The target is a DUF1858 domain-containing protein from Clostridiaceae, possibly a single domain of it. The antibody Fv studied here sits on a patch of helix and adjoining loops, mostly near the N-terminus.

Target: MKYHKDMLVAEIIYNNPLALEVFEKHGLPCSTCNGAASESLEIAARVHGCDLEELLEDLNETHKILAL

Starting Fv: VH: QVQLLESGGKLVKPGGSLRLSCAASGFTFSASGMIWIRQAPGKGLEWISYISTLSDEIIYADSLMGRFTISRDNAKNSLYLQMNSLRTEDTAVYYCARLEFGVDDDGGLEFKVDHWGQGTLVTVSS VL: DIVMTQSPLSLPVTPGEPASISCRSSQSLQVLSGLTYLEWYLQKPGQSPQLLIYLASNRASGVPDRFSGSGSGTDFTLKISRVEAEDAGVYYCMQQLQGRITFGGGTKVEIK

This is the structural model for those sequences.
């Protein structure tokens, strides 16, 4: 899997043009996760009550789409 | 006091190999992306490679044809460039640069390549 | 690769006059979030490049307000409202979409 719990949210957004849509689907909109943008995926998911495993699955699915 | 210091540039013959280093200080190295760029004498800037904070994304310029390898050691605050099969057209000043990931005071995302080292000269000549 | 085309290649300027530098990308640099992955740099003679503008329009720390960046999509402009002698050097635009970086060919600003 390309994405993992220790990656910074801001770095994921930098590298993946589909990431913000995934974050919004999981209740992590950019405007409410601004502080989370400088945090790891694990911390951001914990703070916002998101299922980290489902978030990672969705992010890794976008990577497969972009690689095509 | 962000500082980036490249080293290892020297005269090498065509076909040779050389390893460049970039020592980082004054910031959390493991939280920044890192970049190598070069500039041939009298020419413009040419990107070489990007490496992510955890080395899980590594991208090279297509023009290098697999001759260069970027790496980092976050425990040593160091960035590296291994250059193989050197050619005269690789003669350049080599810079390392920091990609900062951050937020502004309003929480907006900021992505910027904001600090460059002083460069190290690699000369490839018979 | 995204091709970055700068114009003009050379720009002689009288001190106190405005200057404008164009950069055009072969693909849009703006993603769905609205972020635009374009930066401007100045390389003064004998120095490393220094960041002027990031995300198309934000001035980097310590950059005078006479510098401004604008544009979106594929067309970008760096403006200097009143050129000073210290502004001489080569200006580069740069894109960094998805971590793949390309630079414009540079614009040499000369003080006449």
């Amino acid at each position: 899997m390309k994405y993992h719990k220790d990656m910074l949210v801001a770095e994921i957004i930098y590298n993946n043009p589909l990431a913000l849509e995934v974050f919004e689907k999981h209740g992590l909109p950019c405007s409410t996760c601004n502080g989370a943008a400088s945090e790891s995926l694990e911390i951001a998911a914990r703070v916002h009550g998101c299922d980290l495993e489902e978030l990672l699955e969705d992010l890794n699915e976008t990577h497969k789409i972009l690689a095509l | 006091q962000v500082q980036l210091l490249e080293s290892g540039g020297k005269l090498v013959k065509p076909g040779g190999s050389l390893r460049l280093s970039c020592a980082a200080s004054g910031f959390t190295f493991s939280a920044s992306g890192m970049i190598w760029i070069r500039q041939a004498p009298g020419k413009g800037l040419e990107w070489i490679s990007y490496i992510s904070t955890l080395s899980d994304e590594i991208i090279y310029a297509d023009s290098l044809m697999g001759r260069f390898t970027i790496s980092r050691d976050n425990a040593k605050n160091s960035l590296y460039l291994q250059m193989n099969s050197l050619r005269t057209e690789d003669t350049a000043v080599y810079y390392c640069a920091r990609l900062e990931f951050g937020v502004d005071d309003d929480g907006g995302l900021e992505f910027k390549v904001d600090h460059w080292g002083q460069g190290t000269l690699v000369t490839v000549s018979s | 690769d995204i091709v970055m085309t700068q114009s003009p290649l050379s720009l002689p300027v009288t001190p106190g006059e405005p200057a404008s530098i164009s950069c055009r990308s072969s693909q849009s640099l703006q993603v769905l979030s609205g972020l635009t992955y374009l930066e401007w740099y100045l390389q003064k003679p004998g120095q490393s490049p220094q960041l002027l503008i990031y995300l198309a329009s934000n001035r980097a720390s310590g950059v005078p307000d006479r510098f401004s960046g604008s544009g979106s999509g594929t067309d970008f402009t760096l403006k200097i409202s009143r050129v000073e002698a210290e502004d001489a050097g080569v200006y580069y635009c740069m894109q960094q979409l998805q971590g793949r970086i390309t630079f414009g060919g540079g614009t040499k600003v000369e003080i006449k």

Binder residues are marked VH or VL and numbered sequentially along each chain; unmarked residues belong to the target. All structures and outcomes are computed, with binding judged by a predicted score and never measured.

## Variant 1

The edits VH Tyr50→Leu/Asp56→Gly/Phe101→Leu/Phe111→Met replace three aromatics around Tyr14 and an aspartate hydrogen-bonded to His4. The variant ranks far worse than the starting design and cannot be placed reliably. Reduced aromatic cover of Tyr14 may contribute.

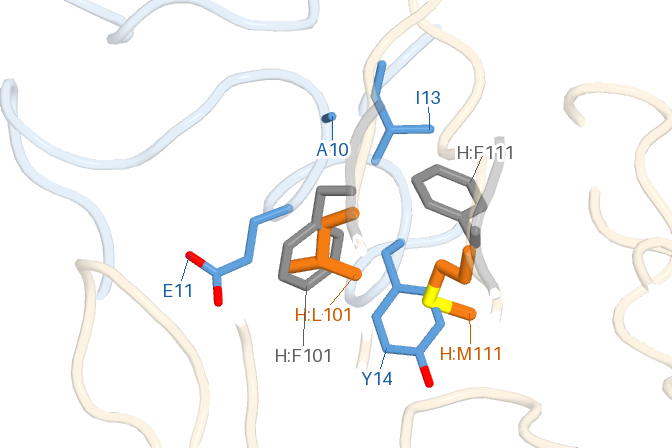
VH Phe101→Leu/Phe111→Met overlaid on the earlier pose near Ala10, Glu11, Ile13 and Tyr14, with old side chains gray, new ones orange and target residues blue. Throughout, dashed lines are the polar contacts of just the one model drawn; only those that persist from model to model count as bonds in the text.

## Variant 2

VH Tyr50→Ser/Asp56→Ser/Gly107→Asn and VL Tyr37→Val alter two tyrosines flanking Tyr14, the His4 partner and a glycine grazing Asn34. The result is far inferior by the score, with no dependable pose. The shorter replacements for the tyrosines may leave Tyr14 exposed.

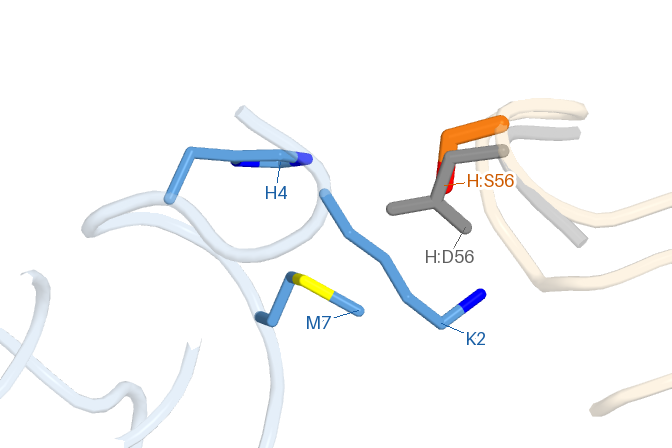
VH Asp56→Ser overlaid on the earlier pose near Lys2, His4 and Met7.

## Variant 3

In VH Ser52→Phe/Phe101→Leu with VL Val31→Leu/Leu32→Ile, the phenylalanine being replaced lies against Ala10, Glu11 and Tyr14. The other positions brush Glu11, Pro17 and Glu21. This variant underperforms heavily in silico and its placement is uncertain. A ring at VH 52 could crowd Glu11.

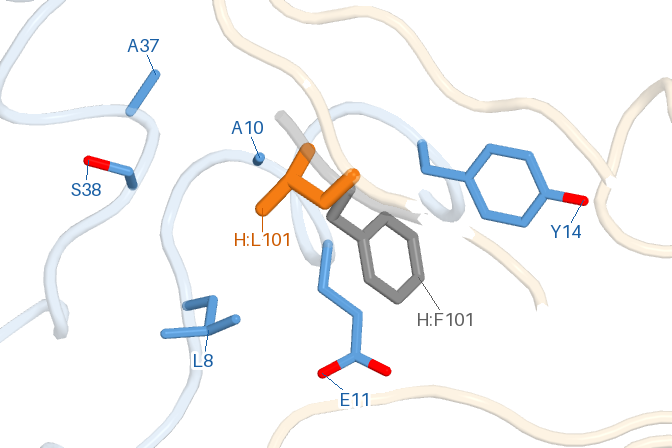
VH Phe101→Leu overlaid on the earlier pose near Ala10, Glu11 and Tyr14.

## Variant 4

VH Asp56→Tyr/Gly108→Thr/Leu109→Val and VL Leu35→His change the aspartate at His4 and Met7, a leucine against Ile13, and two positions without lasting contact. The ranking is essentially unchanged, so the starting design stays. VH Tyr56 rests against His4 and Met7, while VH Val109 scarcely reaches Ile13. The hydrogen bond to His4 appears replaceable.

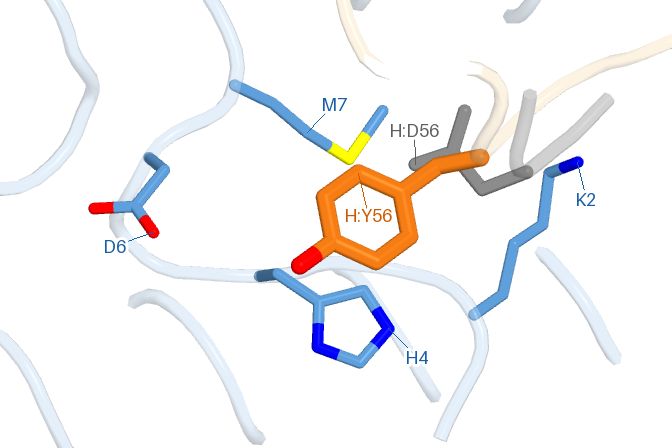
VH Asp56→Tyr beside His4 and Met7.

## Variant 5

VH Tyr50→Leu/Leu54→Ile/Asp106→Glu/Phe111→Leu affects both a tyrosine and a phenylalanine at Tyr14, a leucine at Asp6 and a noncontacting aspartate. It ranks far worse, without a credible pose. Leucines may not reproduce the broad faces of the two rings.

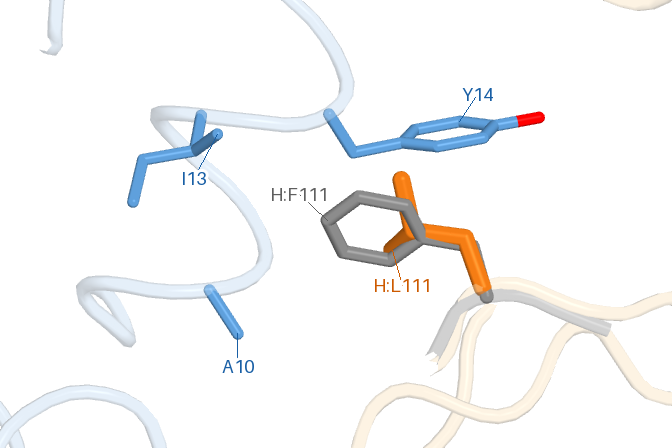
VH Phe111→Leu overlaid on the earlier pose near Ala10, Ile13 and Tyr14.

## Variant 6

VH Ser52→Asn/Glu57→Asp and VL Gln98→Met/Gly99→Ile involve a serine near Glu11, a salt bridge to Lys2, a glutamine against Pro17 and a glycine skimming Tyr14 and Asn15. The variant is much inferior by the score. Its pose is too uncertain to explain why, though isoleucine may not fit the glycine's space.

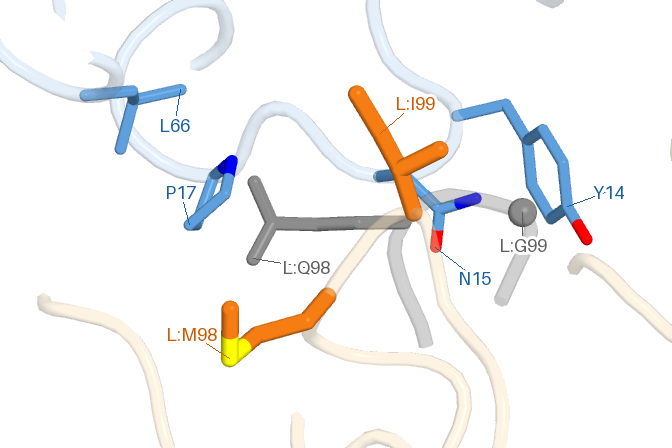
VL Gln98→Met/Gly99→Ile near Tyr14, Asn15 and Pro17.

## Variant 7

VL Val31→Met lengthens a side chain that only just reaches Pro17. The variant ranks level with the running best and is not kept. Methionine meets Pro17 more fully and VH Tyr50 gains a hydrogen bond to Asn15, without net predicted benefit.

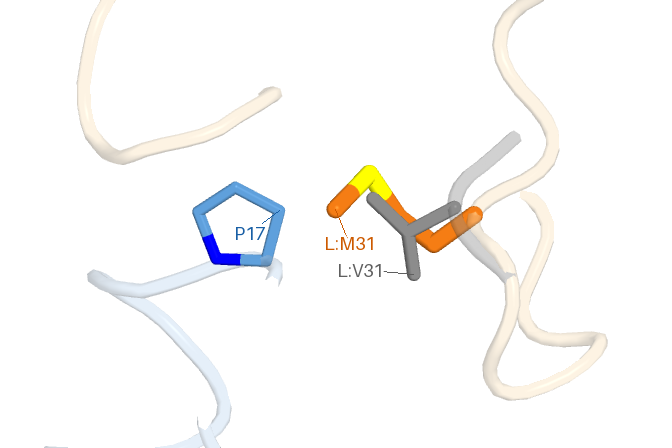
VL Val31→Met beside Pro17.

## Variant 8

VL Gln98→Pro replaces the CDR-L3 glutamine lying against Pro17. It outperforms the starting design in silico and becomes the running best. The proline settles against Tyr14 and Asn15, and its ring may hold the loop in a suitable shape. Elsewhere, contacts form with Met7 and Ala37, while VH Tyr50 loses Tyr14 and VH Leu109 loses Ile13.

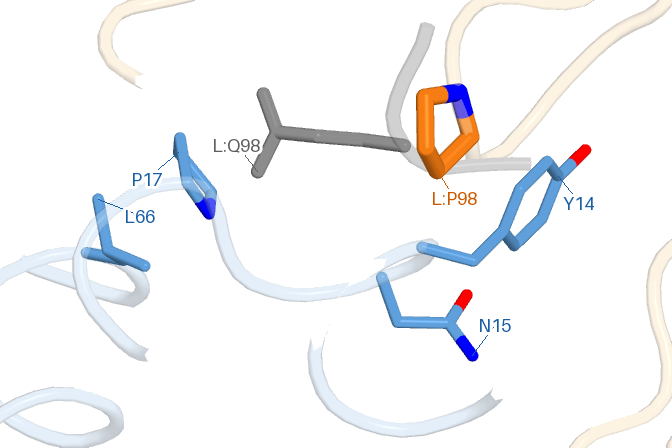
VL Gln98→Pro beside Tyr14, Asn15 and Pro17.

## Variant 9

VH Thr53→Asn/Phe101→His/Gly107→Phe and VL Leu32→Ile change a threonine hydrogen-bonded to Glu11, the ring over Ala10, Glu11 and Tyr14, a glycine skirting the loop from Cys30 to Cys33, and a leucine at Pro17. The variant ranks far below the running best, and no trustworthy pose emerges. Added polarity at VH 101 or bulk at VH 107 could be responsible.

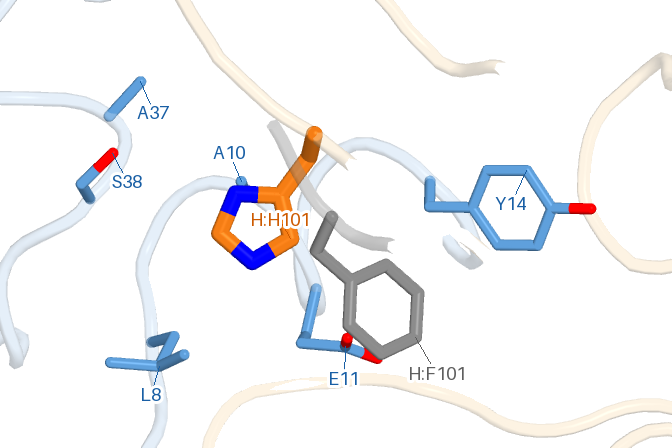
VH Phe101→His near Ala10, Glu11 and Tyr14.

## Variant 10

VH Gly33→Ser/Thr53→Ser/Glu57→Tyr and VL Leu32→Ile alter a noncontacting glycine, the threonine at Glu11, the salt bridge to Lys2 and the leucine at Pro17. The combination is superior by the score, and all four edits are carried forward.

VH Ser33 adds a hydrogen bond to Glu11, and VH Ser53 preserves the backbone and side-chain bonding there. VH Tyr57 gives up the salt bridge to lie against Met1 and Asn15, while VL Ile32 retains Pro17. VH Tyr50 returns to Tyr14 and hydrogen-bonds to Asn15. Small hydroxyl donors plausibly suit the Glu11 carboxylate, but no edit can be credited alone.

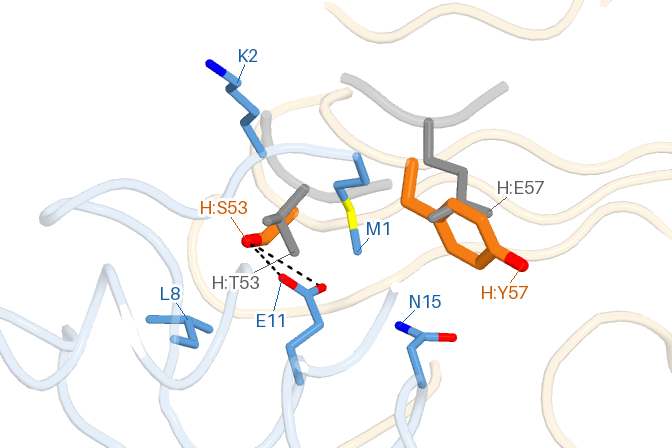
VH Thr53→Ser/Glu57→Tyr near Met1, Lys2, Glu11 and Asn15.

## Variant 11

VH Ala31→Val/Ser33→Asn/Tyr57→Arg/Leu99→Val changes, in order, residues that graze Leu8, bond to Glu11, cover Met1 and Asn15, and touch Tyr14. It underperforms by a wide margin in silico and has no reliable placement. Asparagine may fit poorly at Glu11, and arginine brings positive charge near Lys2.

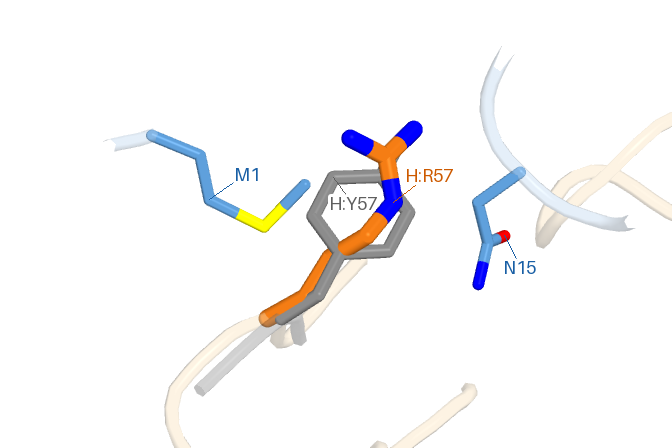
VH Tyr57→Arg overlaid on the earlier pose near Met1 and Asn15.

## Variant 12

VH Ser53→His/Tyr57→Phe and VL Gln96→His/Pro98→Gln replace hydrogen-bond partners of Glu11 and Tyr14, along with two residues against Asn15. The variant ranks far worse. The histidines still bond to Glu11 and Tyr14, VH Phe57 meets Lys2, Tyr3 and Asn15, and VL Gln98 returns to Pro17. Undoing the proline probably costs something, but the contacts do not explain so large a drop.

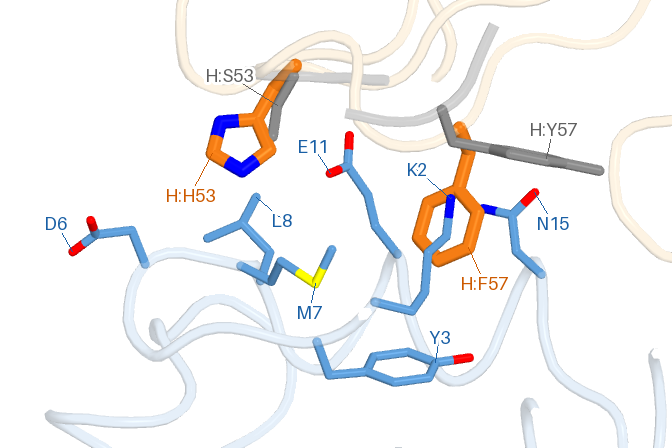
VH Tyr57→Phe/Ser53→His near Lys2, Tyr3, Leu8, Glu11 and Asn15.

## Variant 13

VL Ile101→Pro changes a CDR-L3 residue with no persistent target contact. The score hardly moves, and the edit is dropped. This proline only brushes Tyr14, and gains at Glu11, Tyr3 and Met7 may be offset by lost VL contacts.

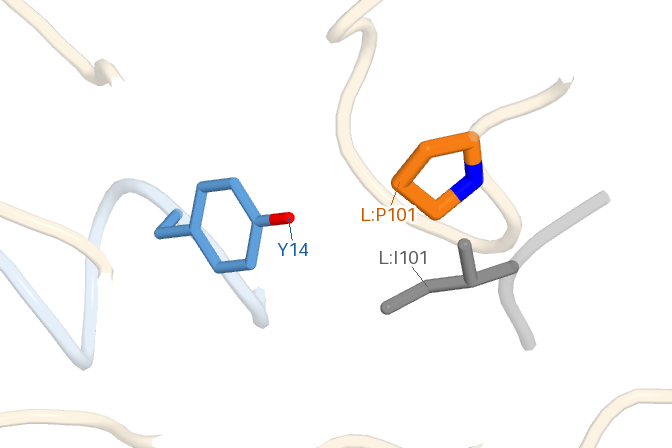
VL Ile101→Pro near Tyr14.

## Variant 14

VH Phe101→Ile removes the ring spanning Ala10, Glu11 and Tyr14. The variant performs comparably in silico, leaving the running best in place. Isoleucine keeps only the Ala10 contact, so the ring appears dispensable here. This cautions against blaming the earlier losses on that position alone.

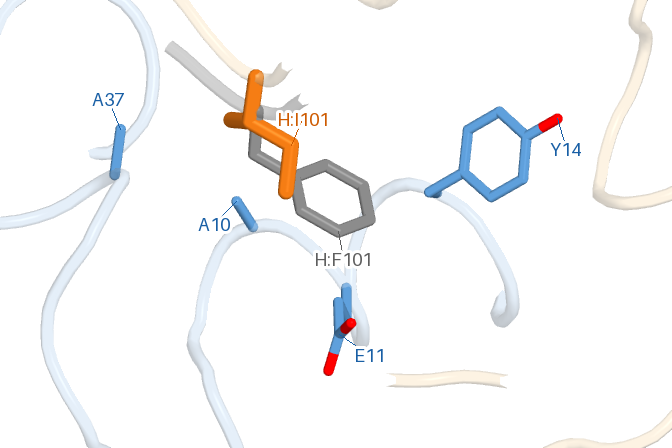
VH Phe101→Ile near Ala10, Glu11 and Tyr14.

## Variant 15

VH Ser53→Gly/Tyr57→Lys/Phe101→Gln and VL Tyr37→Asp replace a Glu11 partner, the ring at Met1 and Asn15, and two rings at Tyr14, of which VL Tyr37 also bonds to its backbone. The result is far inferior by the score, with an unresolved pose. Charged and polar side chains are probably poor substitutes for so much aromatic surface.

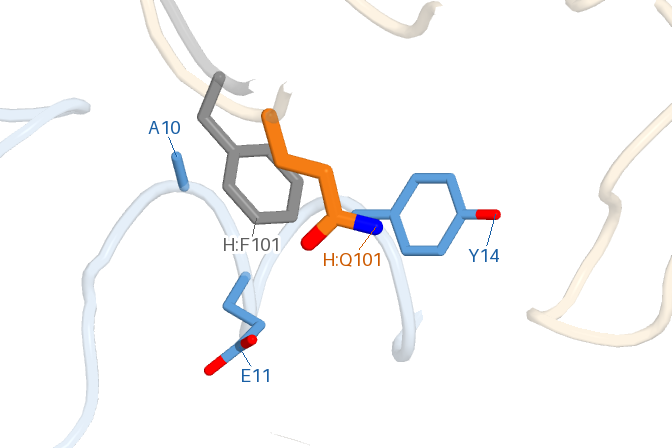
VH Phe101→Gln overlaid on the earlier pose near Ala10, Glu11 and Tyr14.

## Variant 16

VH Ser32→Thr/Tyr50→Gly/Ser52→Glu/Gly108→Ile alters two serines beside Glu11, the tyrosine engaging Tyr14 and Asn15, and a noncontacting glycine. It ranks much worse and cannot be positioned with confidence. The new glutamate may repel Glu11, and glycine likely leaves a gap beside Tyr14.

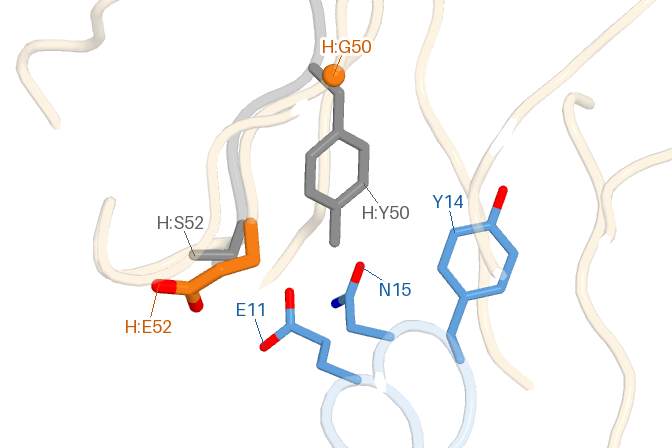
VH Ser52→Glu/Tyr50→Gly near Glu11, Tyr14 and Asn15.

## Variant 17

VH Phe111→Tyr adds a hydroxyl to a ring touching Tyr14. The variant is about equal by the score and is not adopted. The ring stays against Tyr14, the hydroxyl finds no target partner, and VL Tyr37 loses its hold on Tyr14.

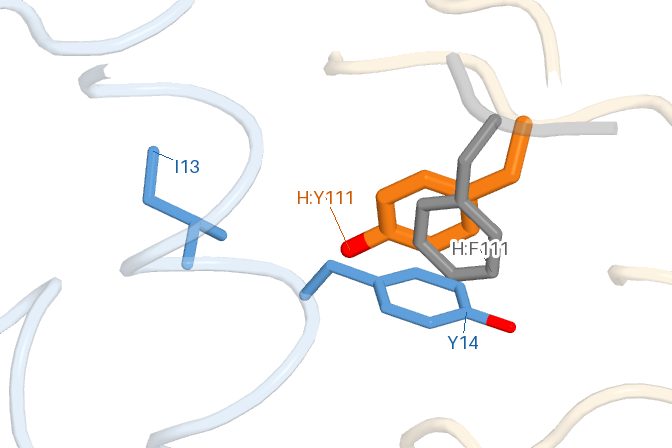
VH Phe111→Tyr beside Ile13 and Tyr14.

## Final design

Variant 10 is the overall best, carrying VH Gly33→Ser/Thr53→Ser/Glu57→Tyr and VL Leu32→Ile/Gln98→Pro. It ranks far better than the starting design, and its predicted interface is moderately confident.

Final Fv: VH: QVQLLESGGKLVKPGGSLRLSCAASGFTFSASSMIWIRQAPGKGLEWISYISSLSDYIIYADSLMGRFTISRDNAKNSLYLQMNSLRTEDTAVYYCARLEFGVDDDGGLEFKVDHWGQGTLVTVSS VL: DIVMTQSPLSLPVTPGEPASISCRSSQSLQVISGLTYLEWYLQKPGQSPQLLIYLASNRASGVPDRFSGSGSGTDFTLKISRVEAEDAGVYYCMQQLPGRITFGGGTKVEIK

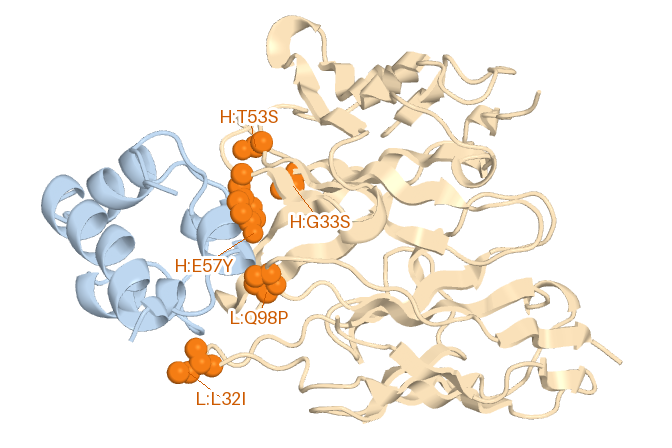
The final complex, with the target pale blue, the binder pale orange and side chains that differ from the start as orange spheres.

## What the target favors

The predictions favor an interface centered on Tyr14 and Glu11. Tyr14 is enclosed by VH Tyr50, Leu99, Phe101 and Phe111 and by VL Tyr37 and Gln96, the last two also supplying hydrogen bonds. Nonpolar bulk suits this region, with isoleucine tolerated at VH 101 and tyrosine at VH 111. At Glu11, the best design uses small hydroxyl side chains at VH 33, 52 and 53.

Near Asn15, proline at VL 98 is the only edit shown to help on its own. Tyrosine at VH 57 covers Met1 and Asn15, and the Lys2 salt bridge appears unnecessary. Extra contact with Pro17 from VL 31 brings no predicted gain.

The predictions disfavor stripping several rings from around Tyr14, replacing VH Tyr50 or VL Tyr37 with smaller residues, putting bulk or negative charge at VH 52, and putting positive charge at VH 57. These warnings come from combined edits, so each individual cause remains an inference.